The binder in this study covers a surface of the mRNA interferase RelE/StbE from Bacillota where a strand near the N-terminus lies beside a helical region. Isoleucines and alanines make up much of this patch, with lysines and other polar residues around it. The binder is a nanobody, numbered, like the target, sequentially along the chain shown. All structures and binding outcomes here come from computation rather than measurement.

Target: MKKTHKIIIEKKAAKFLASQPPEQQKRLARAISQLPEGNVIPLKGYKSLYRLRVGDYRIIFTIKENELLILVLSIGNRGDVYKKL

Starting nanobody: QVQLQESGGGLVQAGGSLRVSCAASGRTSSEYAVAWFRQAPGKEREFLAAMGAGNITYYGDSVRGRFTISRDYAKNSVDLQLDGLRPEDTAVYYCAATGPYHFGYRDDQYDYWGQGTQVTVSS

Co-folded model of the target and the binder:
Amino acid sequence: MKKTHKIIIEKKAAKFLASQPPEQQKRLARAISQLPEGNVIPLKGYKSLYRLRVGDYRIIFTIKENELLILVLSIGNRGDVYKKL
Amino acid sequence: QVQLQESGGGLVQAGGSLRVSCAASGRTSSEYAVAWFRQAPGKEREFLAAMGAGNITYYGDSVRGRFTISRDYAKNSVDLQLDGLRPEDTAVYYCAATGPYHFGYRDDQYDYWGQGTQVTVSS
């Protein structure tokens, strides 16, 4: 199935992305643009949360299938991204 | 290297809606990140919304839920739907572009700018 989801990055995640080195911004943006494809697993204990891994980065997102929408909630390094869950 | 043309501005009553469009000239293999800003007289330019590669979007705080950014493939444009307009939304609306993977929310992060389209909201 061809990807047709809208992808919205929440403010906190967008600020983190903008703060990364240019090459990492490119790497992360490319990976996010391909969601829900990629190194993705569901988060245990949460029904609608998923994690995409990109090297040492973790991207937390949810999928709203009724709206064909992916909402990127958080981006961080592996340990740090979980501190607010 | 990319030229941007805004359209769709005008006069609308408070509570009304308007759609502004940002058309990019030429088709290239490169995609651009496109953002909408606005500037009211005597105020600093304000970030509204952006759309980058893969249709990744993000919004400024003041317009979240009222404004919607989208891509119109038929017109080769990035549009901003303005709903629930208020007199304080009166401004010149600008589109801006940069490389597809370099997102920002400040005007100095964008390389190319259109000339702007006036949106006026009356009581």

In the starting model, the nanobody's CDR2 runs alongside the target strand, with T57 making backbone hydrogen bonds to target I7 and I9. CDR3 rests on the helices, while framework residues D61 and R64 form salt bridges with target K11 and E10, respectively. Each variant makes one change to the nanobody and is compared with the working design, the best so far.

## Variant 1: Y101F

The predicted effect of Y101F on binding is neutral. In CDR3, Y101 lies against target K26 and A29 and forms a hydrogen bond with R30. Phenylalanine, which lacks the hydroxyl, gives up that bond and packs against K26 and R30. The ring seems to matter more than its polar tip, but with no gain, the starting sequence remains the working design.

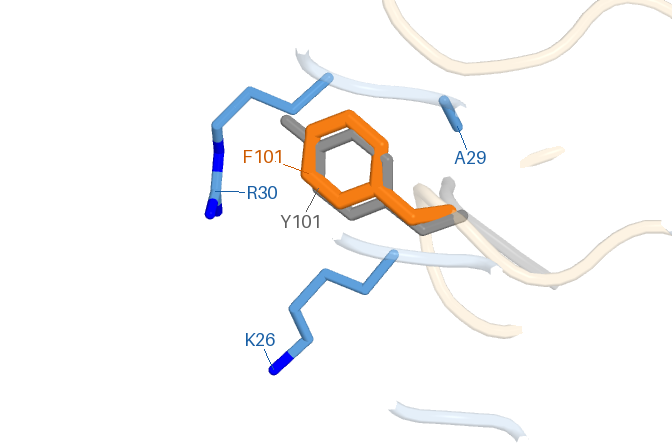
Y101F near target K26, A29 and R30, with the old side chain in gray, the new one in orange and target residues in blue. Here and below, any dashes link polar atoms that lie close in one sampled model; the discussion ignores those that don't recur across predictions.

## Variant 2: F103L

F103L is predicted to be detrimental to binding. F103, also in CDR3, sits against L17 and A29 on the target's helices. With leucine, the complex cannot be modelled confidently, so its new contacts are unknown. Leucine is hydrophobic too, which suggests that the site needs the reach or flat face of the ring, and F103 stays.

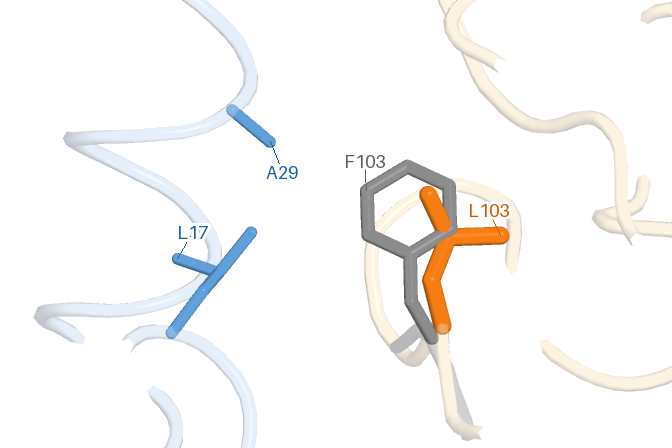
F103L beside target L17 and A29.

## Variant 3: I56M

I56M is likely a wash in predicted binding. CDR2 residue I56 spans strand and helix, touching target I7, I9, A29, I32 and S33, and methionine retains all but S33.

Elsewhere, binder H102, F103 and Y105 gain packing against target K26, I9 and A18, respectively. The R64–E10 salt bridge, the Y101–R30 hydrogen bond and the contact of F103 with A29 disappear. These shifts may roughly cancel, and isoleucine is kept.

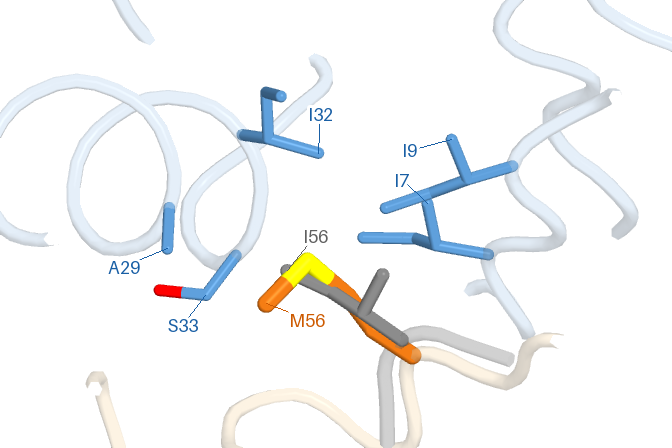
I56M among target I7, I9, A29, I32 and S33.

## Variant 4: H102I

With H102I, predicted binding weakens relative to the working design. H102 in CDR3 only grazes target P22 and Q25, yet the variant yields no reliable model of the complex. Such sparse contacts do not explain the loss. A branched, nonpolar side chain might disturb the loop between Y101 and F103, and the change is dropped.

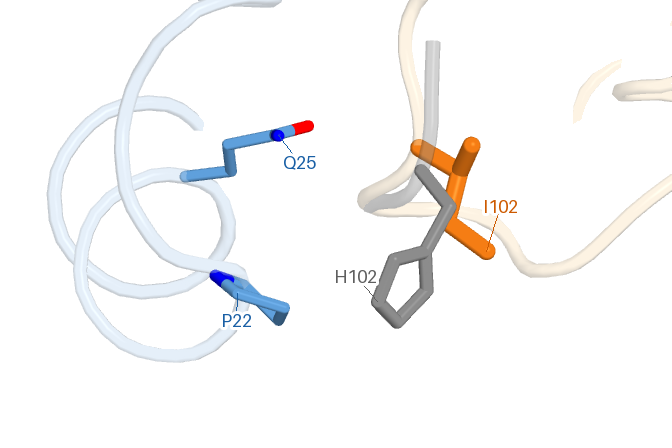
H102I overlaid on the working design's pose, near target P22 and Q25.

## Variant 5: T57I

The prediction for T57I is favorable. Isoleucine preserves the backbone hydrogen bonds to target I7 and I9. It gives up threonine's additional bond to the I7 backbone, but now packs against target K6 and I8.

Both side chains branch at the β-carbon, a shape that suits a strand, and isoleucine adds hydrocarbon to cover I8 and the nonpolar stem of K6. This packing apparently outweighs the lost bond, even though the Y101–R30 hydrogen bond also goes. T57I enters the working design.

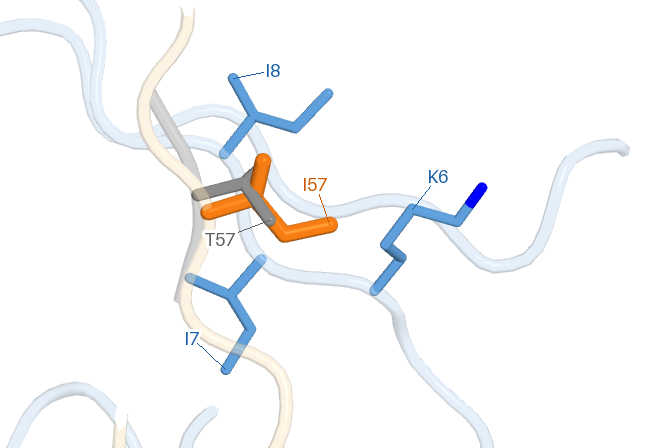
T57I against target K6, I7 and I8.

## Variant 6: N55S

N55S is expected to harm binding relative to the working design. N55 in CDR2 makes a backbone hydrogen bond with target I7, near the start of the strand. Serine makes the same bond, so the contacts leave the decline unexplained. Asparagine is retained.

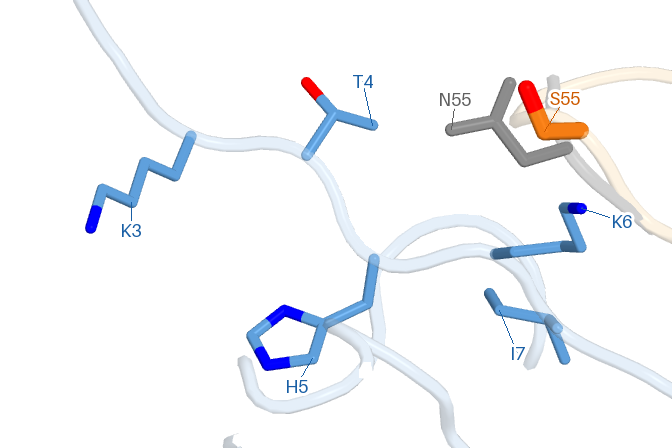
N55S alongside target K3 through I7.

## Variant 7: N55D

N55D is likely an improvement in predicted binding. Aspartate loses the backbone bond to target I7 and only brushes K3 and I7. Farther away, binder F103 gains packing against target A18 and a backbone hydrogen bond to Q25.

Aspartate is nearly the same shape as asparagine but carries a negative charge. Attraction to target K2, K3 and K6 is a plausible reason for the gain, although no salt bridge forms in the model. N55D joins T57I in the working design.

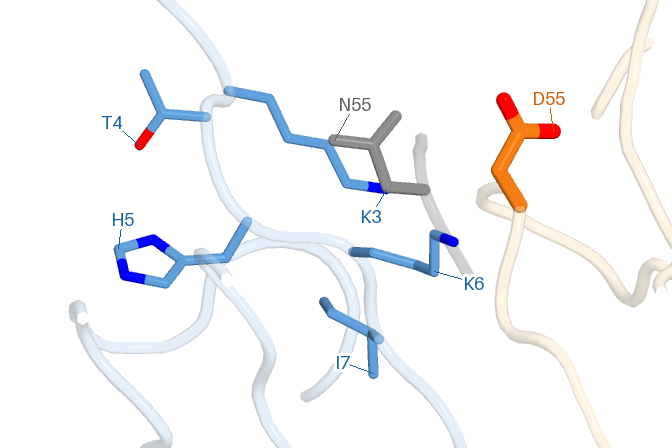
N55D alongside target K3 through I7.

## Variant 8: Y105D

With Y105D, predicted binding improves on the working design. Y105 in CDR3 packs against target K15 and A18, whereas aspartate makes only glancing contact with K11. Binder Y101 gains contact with target Q25, and F103 loses its recently acquired contacts with A18 and Q25.

The design thus advances while giving up packing. An acid may suit the neighborhood of K11 and K15 better than an aromatic ring does, though again no new salt bridge appears. Y105D is carried forward with T57I and N55D.

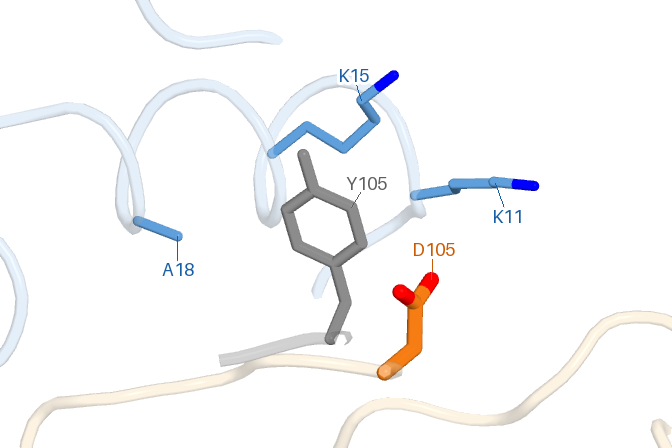
Y105D near target K11, K15 and A18.

## Variant 9: I57A

The predicted effect of I57A is unfavorable. Alanine maintains the backbone bonds to target I7 and I9 but is too short to pack against K6 and I8. A new contact between binder F103 and target I9 does not make up the difference. The side chain at 57 appears to contribute beyond the strand pairing, and isoleucine stays.

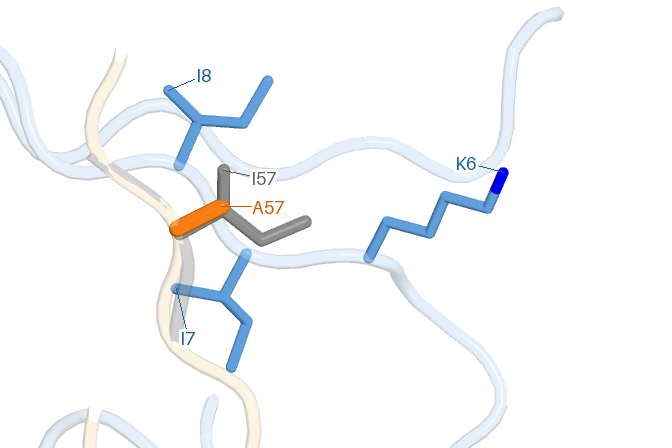
I57A beside target K6, I7 and I8.

## Variant 10: I57Y

I57Y is also predicted to be detrimental to binding. Like isoleucine, tyrosine packs against target K6 and I8 and keeps the backbone bonds, although binder Y101 loses contact with target Q25. Touching the same neighbors is evidently not enough. A broad ring may fit this spot less well than a compact branched chain, and the change is set aside.

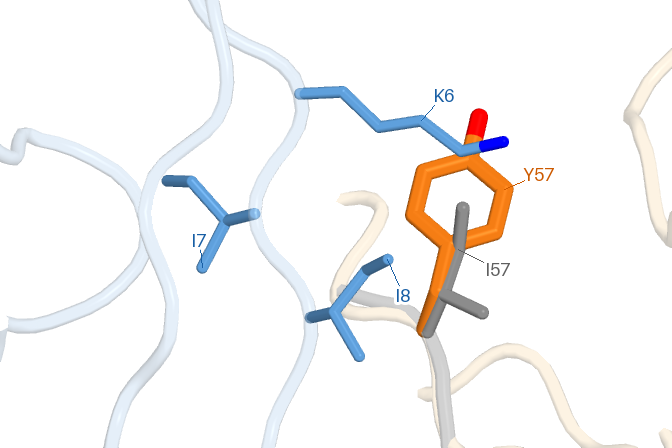
I57Y beside target K6, I7 and I8.

## Variant 11: D55E

D55E is expected to be a wash. Aspartate lightly touches target K3 and I7, while the longer glutamate grazes only I7. The charge is preserved, so the result fits a general attraction to nearby lysines that needs no exact geometry. The working design keeps D55.

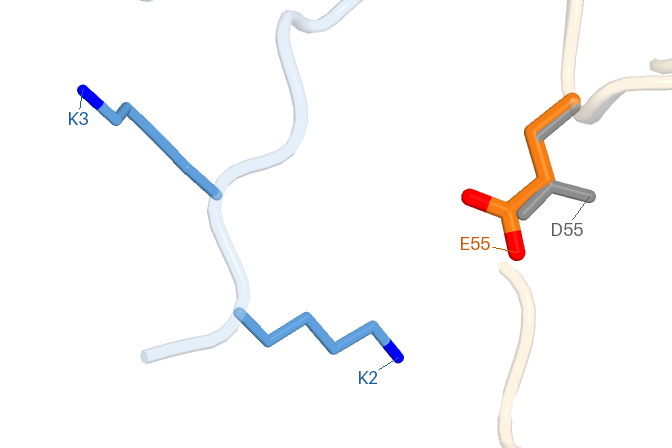
D55E near target K2 and K3.

## Variant 12: Y58K

With Y58K, predicted binding falls far below that of the working design. Y58 in CDR2 lies against target I9, K11 and A14, where the strand gives way to helix. The lysine variant has no dependable modelled pose. Removing the ring and placing a positive charge near K11 could both contribute, and this variant cannot separate the two. Y58 is retained.

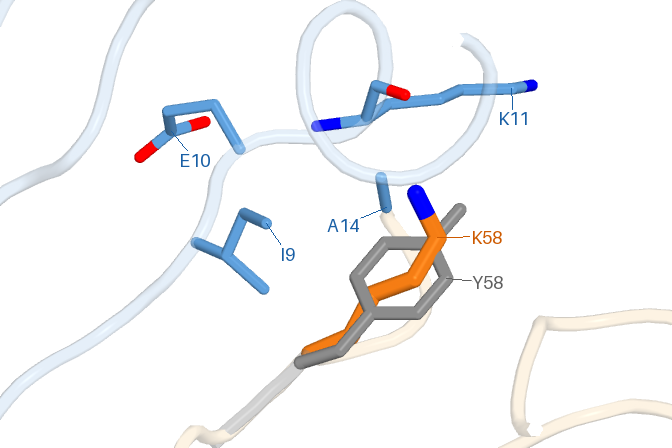
Y58K overlaid on the working design's pose, near target I9, E10, K11 and A14.

## Variant 13: I57S

The prediction for I57S is unfavorable. Serine keeps the strand pairing and restores the extra bond to the target I7 backbone that threonine made, but it loses the packing against K6 and I8. As in the comparison with threonine, covering these residues seems worth more than the hydrogen bond. Isoleucine stays.

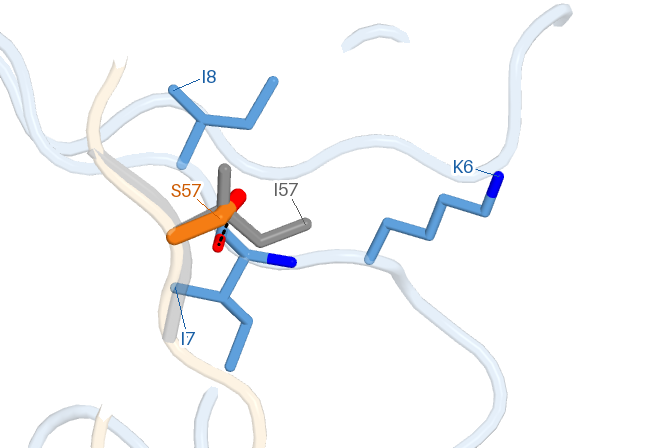
I57S beside target K6, I7 and I8.

## Variant 14: Y101W

Y101W is predicted to be neutral for binding. Tyrosine now rests on target Q25, K26 and A29, and tryptophan trades Q25 for R30. Together with the phenylalanine result, this suggests a helix surface that accepts aromatic rings of different sizes. Y101 remains.

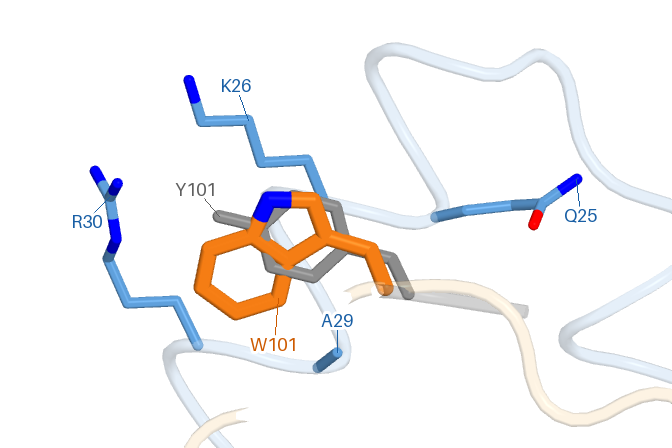
Y101W against target Q25, K26, A29 and R30.

## Variant 15: D55Y

D55Y is likely a major setback in predicted binding. Aspartate's light contact with target K3 and I7 shrinks to a brush with I7, and binder Y101 loses its packing against target Q25 and A29. Tyrosine removes the negative charge and adds bulk that finds nothing substantial to rest on, which may unsettle the wider interface. The change is discarded.

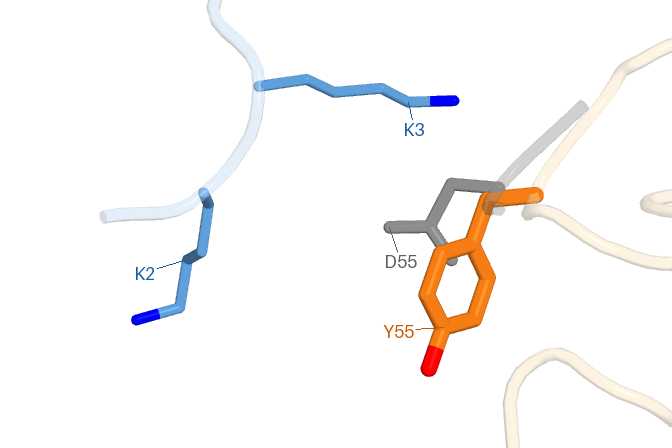
D55Y near target K2 and K3.

## Variant 16: I57H

With I57H, predicted binding weakens sharply. Isoleucine provides both strand pairing and packing against target K6 and I8, whereas histidine gives no trustworthy pose. A polar ring is probably a poor cover for this hydrocarbon surface, though the contacts cannot show why it fares so much worse than the other replacements. The working design is unchanged.

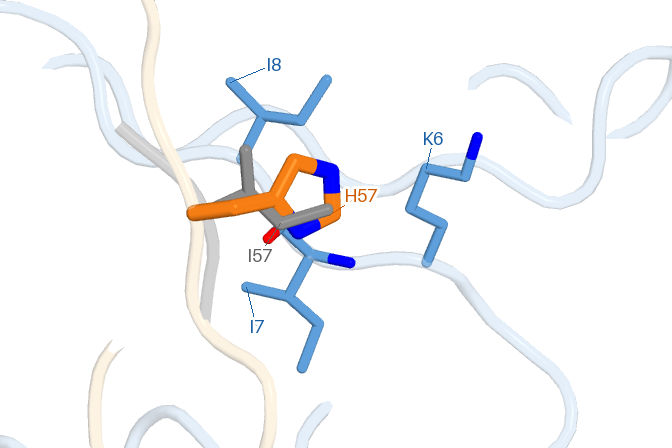
I57H overlaid on the working design's pose, near target K6, I7 and I8.

## What the target asks of a binder

The best design combines N55D, T57I and Y105D. It has a confidently modelled interface and is predicted to bind far better than the starting nanobody.

Final nanobody: QVQLQESGGGLVQAGGSLRVSCAASGRTSSEYAVAWFRQAPGKEREFLAAMGAGDIIYYGDSVRGRFTISRDYAKNSVDLQLDGLRPEDTAVYYCAATGPYHFGDRDDQYDYWGQGTQVTVSS

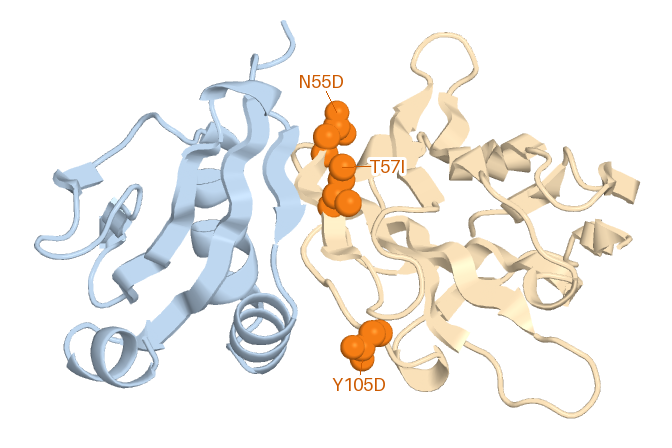
The final complex, with the target in pale blue, the binder in pale orange and the side chains that differ from the start as orange spheres.

The predictions favor a CDR2 that pairs with the target strand at I7 and I9 and covers the nonpolar surface around it. Binder position 56 suits a hydrophobic chain reaching toward the helix, either isoleucine or methionine. At 57, isoleucine does best, with smaller side chains and rings both falling short, and at 58 tyrosine is strongly preferred to lysine. In the final model, binder Y59 also packs against target I8, G54 hydrogen-bonds through its backbone to K3, and the D61–K11 and R64–E10 salt bridges persist, although these binder positions are untested.

On the helices, the predictions favor phenylalanine at binder position 103 against target L17 and accept any of the tested aromatics at 101. Near the target's lysines they favor acids: aspartate or glutamate at 55, and aspartate at 105. The changes they most clearly disfavor are lysine at 58, histidine at 57 and tyrosine at 55, followed by others such as serine at 55, leucine at 103 and isoleucine at 102, where the original histidine is preferred despite its slight contact with the target.